# Antibody swaps against a DUF1858 domain-containing protein

The target was a DUF1858 domain-containing protein from Bacilli.

Target sequence: MDNVIDFTVPVFKVLEKFPEIKPLLVKAGFKPLTDPKMLNSVGRLVSLNQGAKKINVKPNDLAKQLEWNGYEVKGVTEA

Starting antibody Fv, numbered sequentially along each chain: VH: QVQLVQSGAEVKKPGASVKVSCKAFGYTFTNYNIHWVRQAPGQGLEWVGWIRPKSGKTNYAQKFQGRVTMTRDTSISTAYMELSRLRSDDTAVYYCARATGRLNIIEIWGQGTMVTVSS VL: DIQMTQSPSSVSASVGDRVTIACRASESIGTYLNWYQQRPGKAPQLLIYAASNLQSGVPSRFSGSGSGTDFTLTINSLQPEDFATYYCQQNFIAPYTFGGGTKLEIK

Co-folded model of the target and the binder:
């Protein structure tokens, strides 16, 4: 159960627990994660769901990338 | 002791199918992904795919898409790999292996199952 | 697909030698690189994960380094039981491709 990614918690908290997934999310389209300033500011305030929406990336595309790499996902919104 | 025990060797003719079983011991079967890797005689390792036992979701190398099916039976902690329309270059040892929860790292291997395809 | 290229394909060395094995990925894989040892007639065993982390029970004479595209496995003070074939593997993007292997022979 140590591999569950919760799309409803702040991005910063997700990456604090699972730092290894950052390149996977960037590959799947979540490009702002390459900017440490964005991660330390906006990433503390928004979830993966919310951040994806802000940059017009489907949360399901991020979820599929994580599932392809052996993670479980929860809390994924379709909008 | 964590271990994976595979079914015995198989000899098949071209065009047939083979189904290899992989029984898990010593851990909670649904918590870890199972990978399948094959090795032709004298050759290197080739990744076939993985299955997530909790959901039954799979991911296959494109080379095997349409010919391989990975399934599991959680009631007996067993994973299966079926390969259809066999040809001589499918002759290999087929390994199942358990991955870590995070990073999906292959860490524990079964003993291997030799599948020989010959006319 | 990410291609993994190992070199050399084989090496002969003496007990006590230092041996290095290289692995190159066709595109950046960060530290998503694992090393396996396979003794003749046996299943592979994990040596190193995430480029540089020793798996539990692996002797400290083994070490790994690298990130991005270029990776190295080093065996310091080679022992007779190290006779085996070594494989790198990337687990960044499926299919999780292996290198072609390096056969280590002890003189």
């Amino acid at each position: 159960m140590d591999n569950v990614i919760d799309f409803t918690v702040p991005v910063f908290k997700v990456l604090e627990k699972f730092p290894e997934i950052k390149p996977l999310l960037v590959k799947a389209g979540f490009k702002p994660l390459t900017d440490p300033k964005m991660l330390n500011s906006v990433g503390r305030l928004v979830s993966l769901n919310q951040g994806a929406k802000k940059i017009n990336v489907k949360p399901n595309d991020l979820a599929k990338q994580l599932e392809w790499n052996g993670y479980e996902v929860k809390g994924v919104t379709e909008a | 002791q964590v271990q994976l025990v595979q079914s015995g060797a198989e000899v098949k003719k071209p065009g047939a199918s083979v189904k290899v079983s992989c029984k898990a011991f010593g851990y909670t079967f649904t918590n870890y992904n199972i990978h399948w890797v094959r090795q032709a005689p004298g050759q290197g390792l080739e990744w076939v795919g993985w299955i997530r036992p909790k959901s039954g979701k799979t991911n296959y190398a494109q080379k095997f898409q349409g010919r391989v099916t990975m399934t599991r039976d959680t009631s007996i902690s067993t994973a299966y790999m079926e390969l259809s329309r066999l040809r001589s270059d499918d002759t290999a040892v087929y390994y199942c292996a358990r991955a870590t929860g995070r990073l999906n790292i292959i860490e524990i291997w079964g003993q291997g199952t030799m599948v020989t395809v010959s006319s | 697909d990410i291609q993994m290229t190992q070199s050399p394909s084989s090496v002969s060395a003496s007990v006590g030698d230092r041996v290095t094995i290289a692995c190159r990925a066709s595109e950046s894989i960060g530290t998503y690189l694992n090393w396996y040892q396979q003794r003749p007639g046996k299943a592979p065993q994990l040596l190193i994960y995430a480029a540089s982390n020793l798996q539990s029970g692996v002797p400290s004479r083994f070490s790994g380094s690298g990130s991005g595209t270029d990776f190295t496995l080093t065996i310091n003070s080679l022992q007779p039981e190290d006779f085996a074939t070594y494989y790198c593997q990337q687990n960044f993007i499926a299919p999780y491709t292996f290198g072609g292997g390096t056969k280590l022979e002890i003189k």

All structures and outcomes here were computed rather than measured, so real binding may differ.

## The light-chain loops

Taken alone, the light-chain A94P mutant was predicted to bind more tightly than the starting design. Alanine and proline both rested against target W68 from this position in CDR-L3. Nearby, the backbone of light-chain N91 gained a hydrogen bond to target N69, while the heavy chain both gained and lost contacts. Proline restricts the backbone, so it may have steadied the loop while offering the tryptophan more nonpolar surface. The swap was kept.

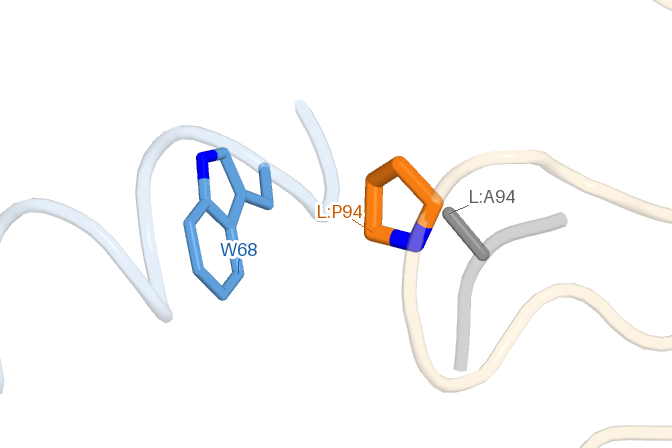
Light-chain A94P beside target W68, with the old side chain gray, the new one orange and the target blue. These views use one predicted model apiece and draw its polar contacts as dashes; a bond that most other predictions lack is treated as absent in the text.

My read on light-chain G30A was a probable gain in predicted affinity over the best design so far. The glycine in CDR-L1 had no lasting contact with the target, whereas alanine reached target P23. A methyl group suits the nonpolar ring of a proline, and replacing glycine may also have made the loop less floppy. This swap was carried forward too.

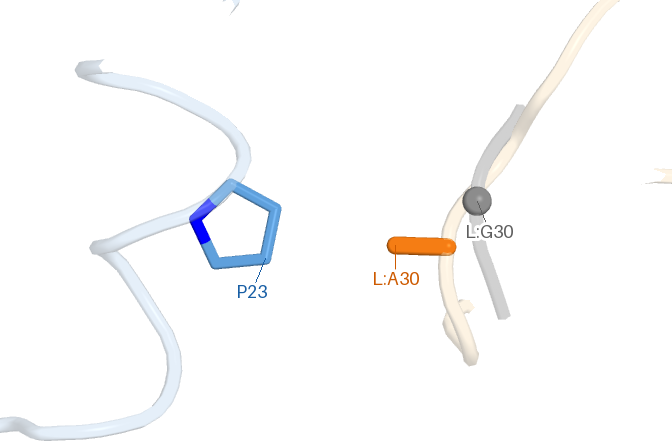
Light-chain G30A beside target P23.

Applied to this binder, light-chain Y32F was predicted to be neutral. The CDR-L1 tyrosine lay against target P23 and L24 and hydrogen-bonded to the backbone of target E20. Phenylalanine, which lacks the hydroxyl, lost that bond but preserved the packing, suggesting that the ring mattered more. Tyrosine stayed.

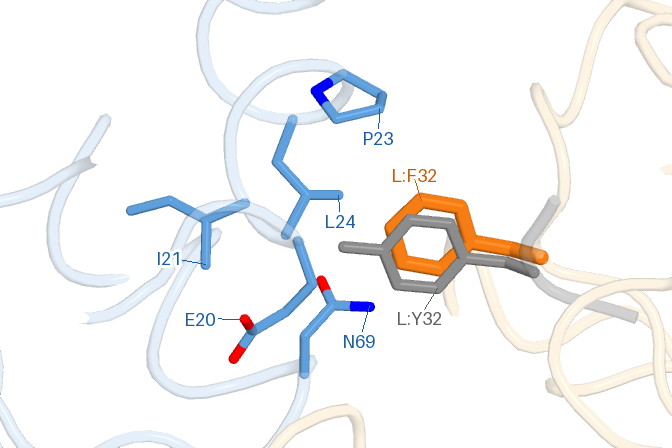
Light-chain Y32F among target E20, P23 and L24.

In the model, light-chain Y32N hindered binding. Asparagine held on to none of the tyrosine's contacts with target E20, P23 and L24, and the bond from light-chain N91 to target N69 disappeared as well. Set beside the phenylalanine mutant, this suggested that a short polar side chain could not cover the hydrophobic patch as an aromatic ring did. The swap was dropped.

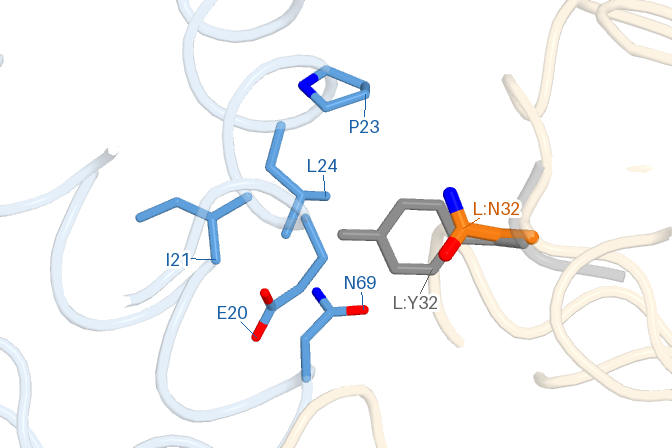
Light-chain Y32N among target E20, P23 and L24.

## CDR-H3 and the surrounding loops

The expected effect of heavy-chain G101P was stronger binding. Glycine had only grazed target N3, N69, G70 and Y71. Proline settled against target M1 and N3, with a hydrogen bond from its backbone to N3, and heavy-chain L103 gained a backbone bond to target N69. The ring probably both filled space beside the target's N-terminus and helped hold CDR-H3 in shape. It joined the best design so far.

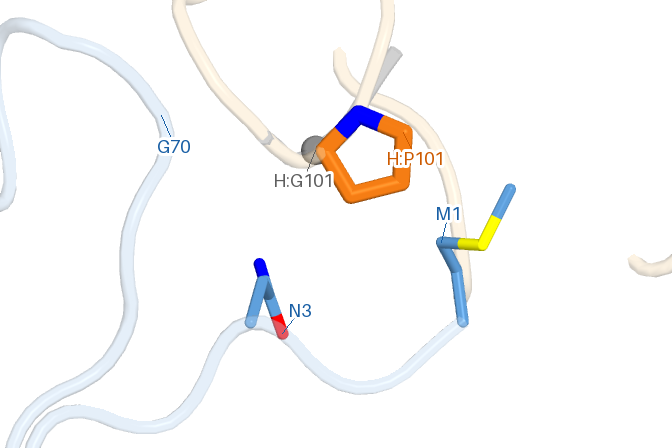
Heavy-chain G101P near target M1, N3 and G70.

Taken together, heavy-chain P101I + light-chain I93R gave a mutant predicted to bind about as tightly as the best design so far. Isoleucine reproduced the proline's contacts with target M1 and N3, hinting that bulk there could serve without a ring. In CDR-L3, light-chain I93 had touched target K27, while arginine lay against target W68 instead. Light-chain F92 picked up target Q65, but heavy-chain W50 lost target E67 and W68. The swaps could each have been neutral or could have offset one another, and neither was kept.

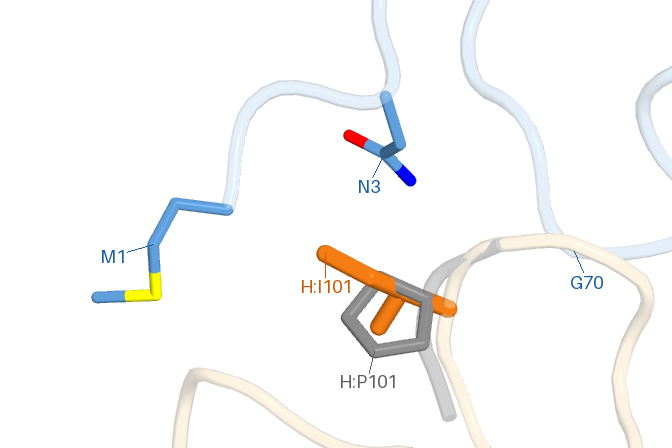
Heavy-chain P101I near target M1, N3 and G70.

My read on light-chain Y32F, now with heavy-chain P101 in place, was probably no real difference in computed affinity. Again the ring stayed against target P23 and L24 while the bond to the target E20 backbone vanished. An interface hydrogen bond often just replaces one made with water, which might explain the lack of a penalty. The design was left unchanged.

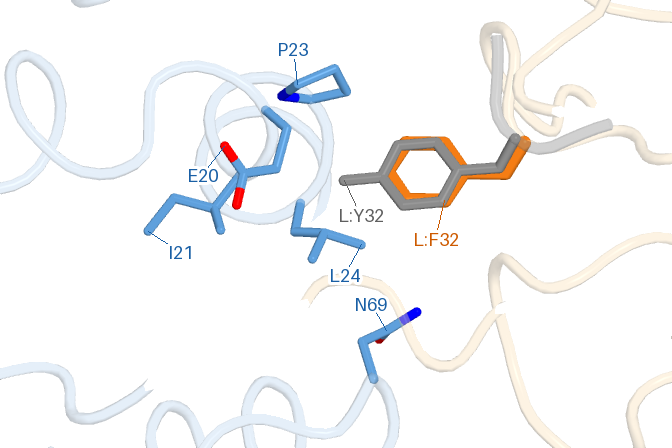
Light-chain Y32F with target E20, P23 and L24.

Heavy-chain N59V + heavy-chain R102K was predicted to be detrimental to binding. In CDR-H2, valine made firmer contact with target W68 than asparagine had. In CDR-H3, lysine still touched target F18 and Y71, but lacked the arginine's salt bridge to target E20, its hydrogen bond to the target K17 backbone and its contact with target N3. Arginine's broad guanidinium group can engage several partners at once, making its loss a plausible cause, though neither swap was tested alone. Both were discarded.

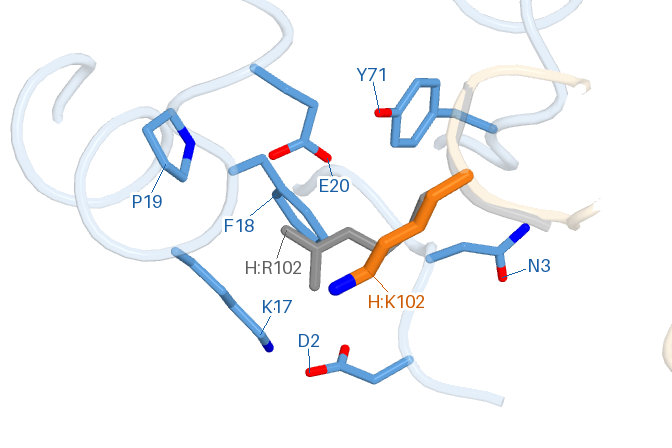
Heavy-chain R102K among target N3, K17, F18, E20 and Y71.

For this binder, heavy-chain E107A + light-chain Y32F was modelled as binding-neutral. Neither glutamate nor alanine at that CDR-H3 position engaged the target consistently, so removing the charge broke no direct interaction. Phenylalanine once more retained target P23 and L24 and gave up the bond to target E20. The pair was not carried forward.

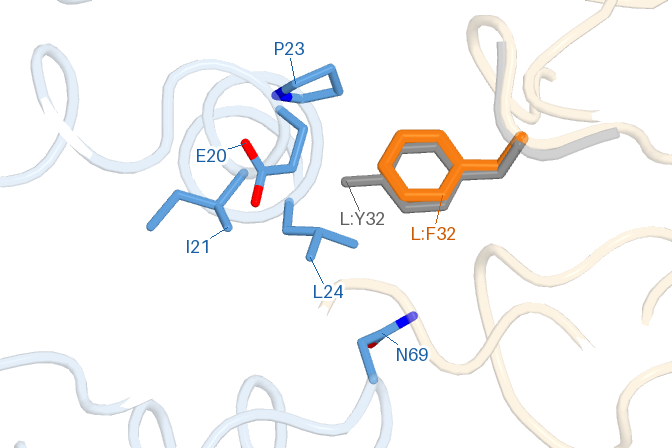
Light-chain Y32F alongside target E20, P23 and L24.

The predicted effect of heavy-chain N104H was weaker binding. The CDR-H3 asparagine sat against target N69 and G70, hydrogen-bonded to the backbone of target W68, and paired its own backbone with that of N69. Histidine kept most of this and added a bond to the target G70 backbone, but the pairing with N69 was lost, as was the bond from heavy-chain P101 to target N3. The larger ring may have nudged a closely fitted loop out of position. Asparagine stayed.

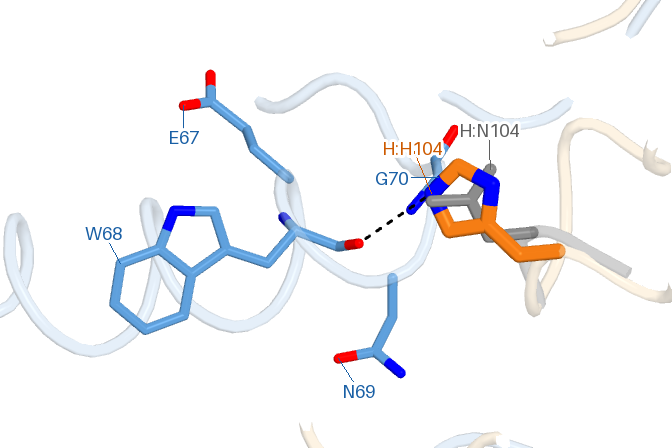
Heavy-chain N104H beside target W68, N69 and G70.

## CDR-L1 and CDR-L3

The light-chain Y32F + light-chain I93R mutant was expected to bind more tightly than the best design so far. Phenylalanine now touched target L24 and N69, giving up the tyrosine's contacts with target E20 and P23. Arginine traded the isoleucine's contact with target K27 for target W68, whose aromatic face suits a flat, positively charged group. Light-chain F92 again met target Q65, with a hydrogen bond from its own backbone, while heavy-chain W50 and K54 lost contacts.

Y32F alone had been neutral, as had I93R paired with heavy-chain P101I. The light-chain loops may have settled differently with both swaps present, but without a mutant carrying only I93R, the credit belonged to the pair. Both were kept.

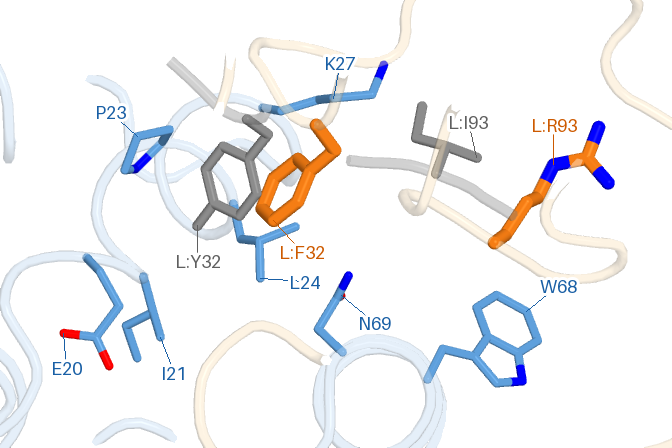
Light-chain Y32F + light-chain I93R among target P23, L24, K27, W68 and N69.

## Across the heavy-chain loops

I read heavy-chain N31S as making no real difference to predicted affinity. The CDR-H1 asparagine only brushed target M1, and serine made no persistent contact. Exchanging small polar residues at the rim apparently put little at stake, and the swap was not adopted.

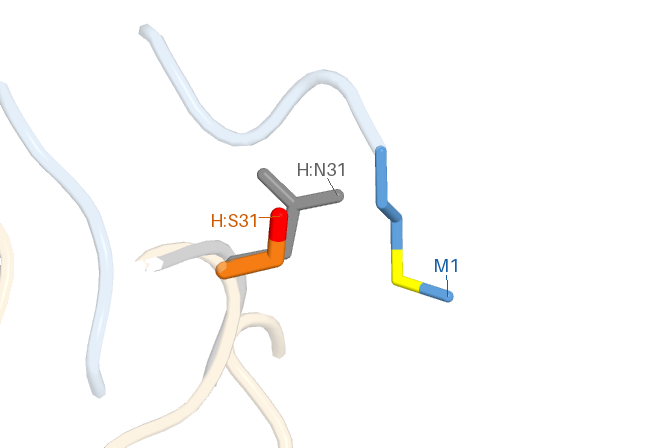
Heavy-chain N31S near target M1.

Applied to the best design so far, heavy-chain R52V was predicted to be neutral. The CDR-H2 arginine had hydrogen-bonded to the backbone of target G70 and Y71 and leaned on target E72. Valine did none of this, although heavy-chain W50 regained target W68. The contacts did not readily explain why so much could be lost without cost. Arginine remained.

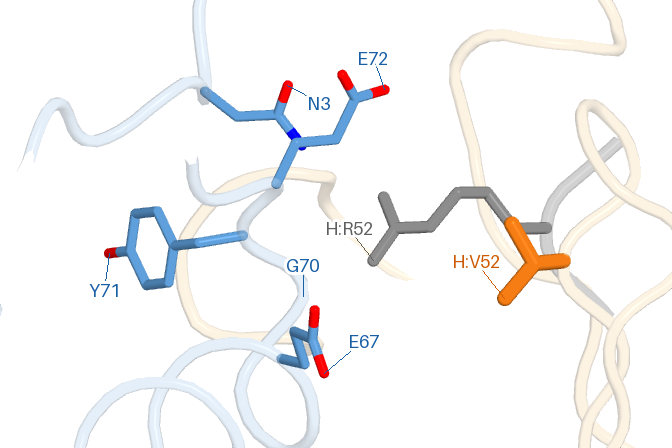
Heavy-chain R52V near target G70, Y71 and E72.

In the prediction, heavy-chain L103I + light-chain R93I hindered binding. In CDR-H3, isoleucine kept the leucine's contacts with target E20 and N69 and touched target Y71, but its backbone no longer hydrogen-bonded to Y71. Branching close to the backbone may have strained the loop. Meanwhile, the light-chain reversion exchanged target W68 for K27, and light-chain F92 lost its bond to target Q65. Either swap or both could have been responsible, and neither was kept.

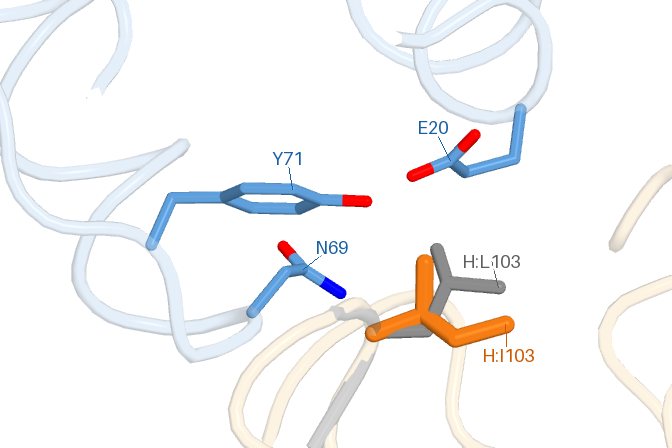
Heavy-chain L103I among target E20, N69 and Y71.

The expected effect of heavy-chain L103S was weaker binding. Serine preserved the backbone bonds to target N69 and Y71 and even added a side-chain hydrogen bond to Y71, but it lost the leucine's packing against target E20. The extra polar bond apparently could not replace the surface that leucine had buried. Leucine stayed.

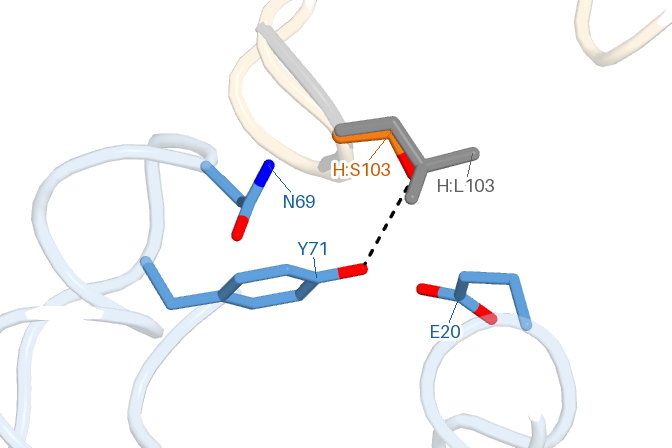
Heavy-chain L103S among target E20, N69 and Y71.

## The whole interface

The best design overall carried heavy-chain G101P with light-chain G30A + Y32F + I93R + A94P. It was predicted to bind far better than the start, and its interface was modelled with confidence.

Final sequence: VH: QVQLVQSGAEVKKPGASVKVSCKAFGYTFTNYNIHWVRQAPGQGLEWVGWIRPKSGKTNYAQKFQGRVTMTRDTSISTAYMELSRLRSDDTAVYYCARATPRLNIIEIWGQGTMVTVSS VL: DIQMTQSPSSVSASVGDRVTIACRASESIATFLNWYQQRPGKAPQLLIYAASNLQSGVPSRFSGSGSGTDFTLTINSLQPEDFATYYCQQNFRPPYTFGGGTKLEIK

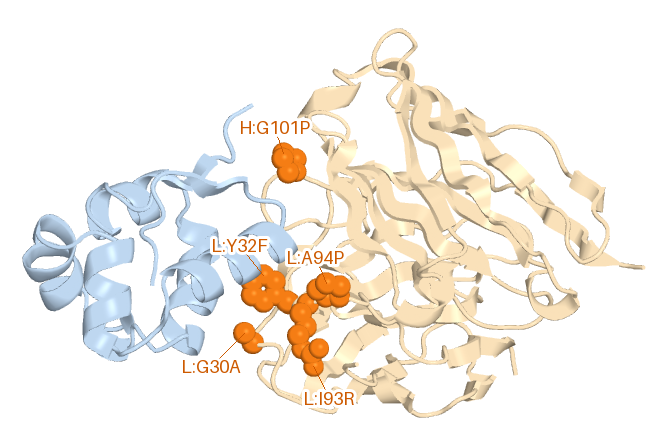
The whole final complex, with the target pale blue, the binder pale orange and the side chains that differ from the start as orange spheres.

On the heavy chain, the predictions favored a CDR-H3 fitted closely to the target. That meant proline, or possibly isoleucine, at 101 against target M1 and N3, and arginine at 102 to reach target E20 and the K17 backbone. It also meant leucine's nonpolar bulk at 103 and a compact asparagine at 104 along target W68 to G70. Heavy-chain positions 31, 52 and 107 tolerated the swaps tried.

On the light chain, they favored alanine over glycine at 30, an aromatic ring at 32 against target L24, and proline at 94 against target W68. Arginine at 93 also met that tryptophan and was favored in combination with phenylalanine at 32.

The predictions argued against small polar residues at light-chain 32 or heavy-chain 103, and against histidine at heavy-chain 104. Lysine at heavy-chain 102 and isoleucine at heavy-chain 103 were suspect too, though seen only in paired swaps. Overall, snug packing and an undisturbed CDR-H3 backbone appeared to matter more than additional side-chain hydrogen bonds.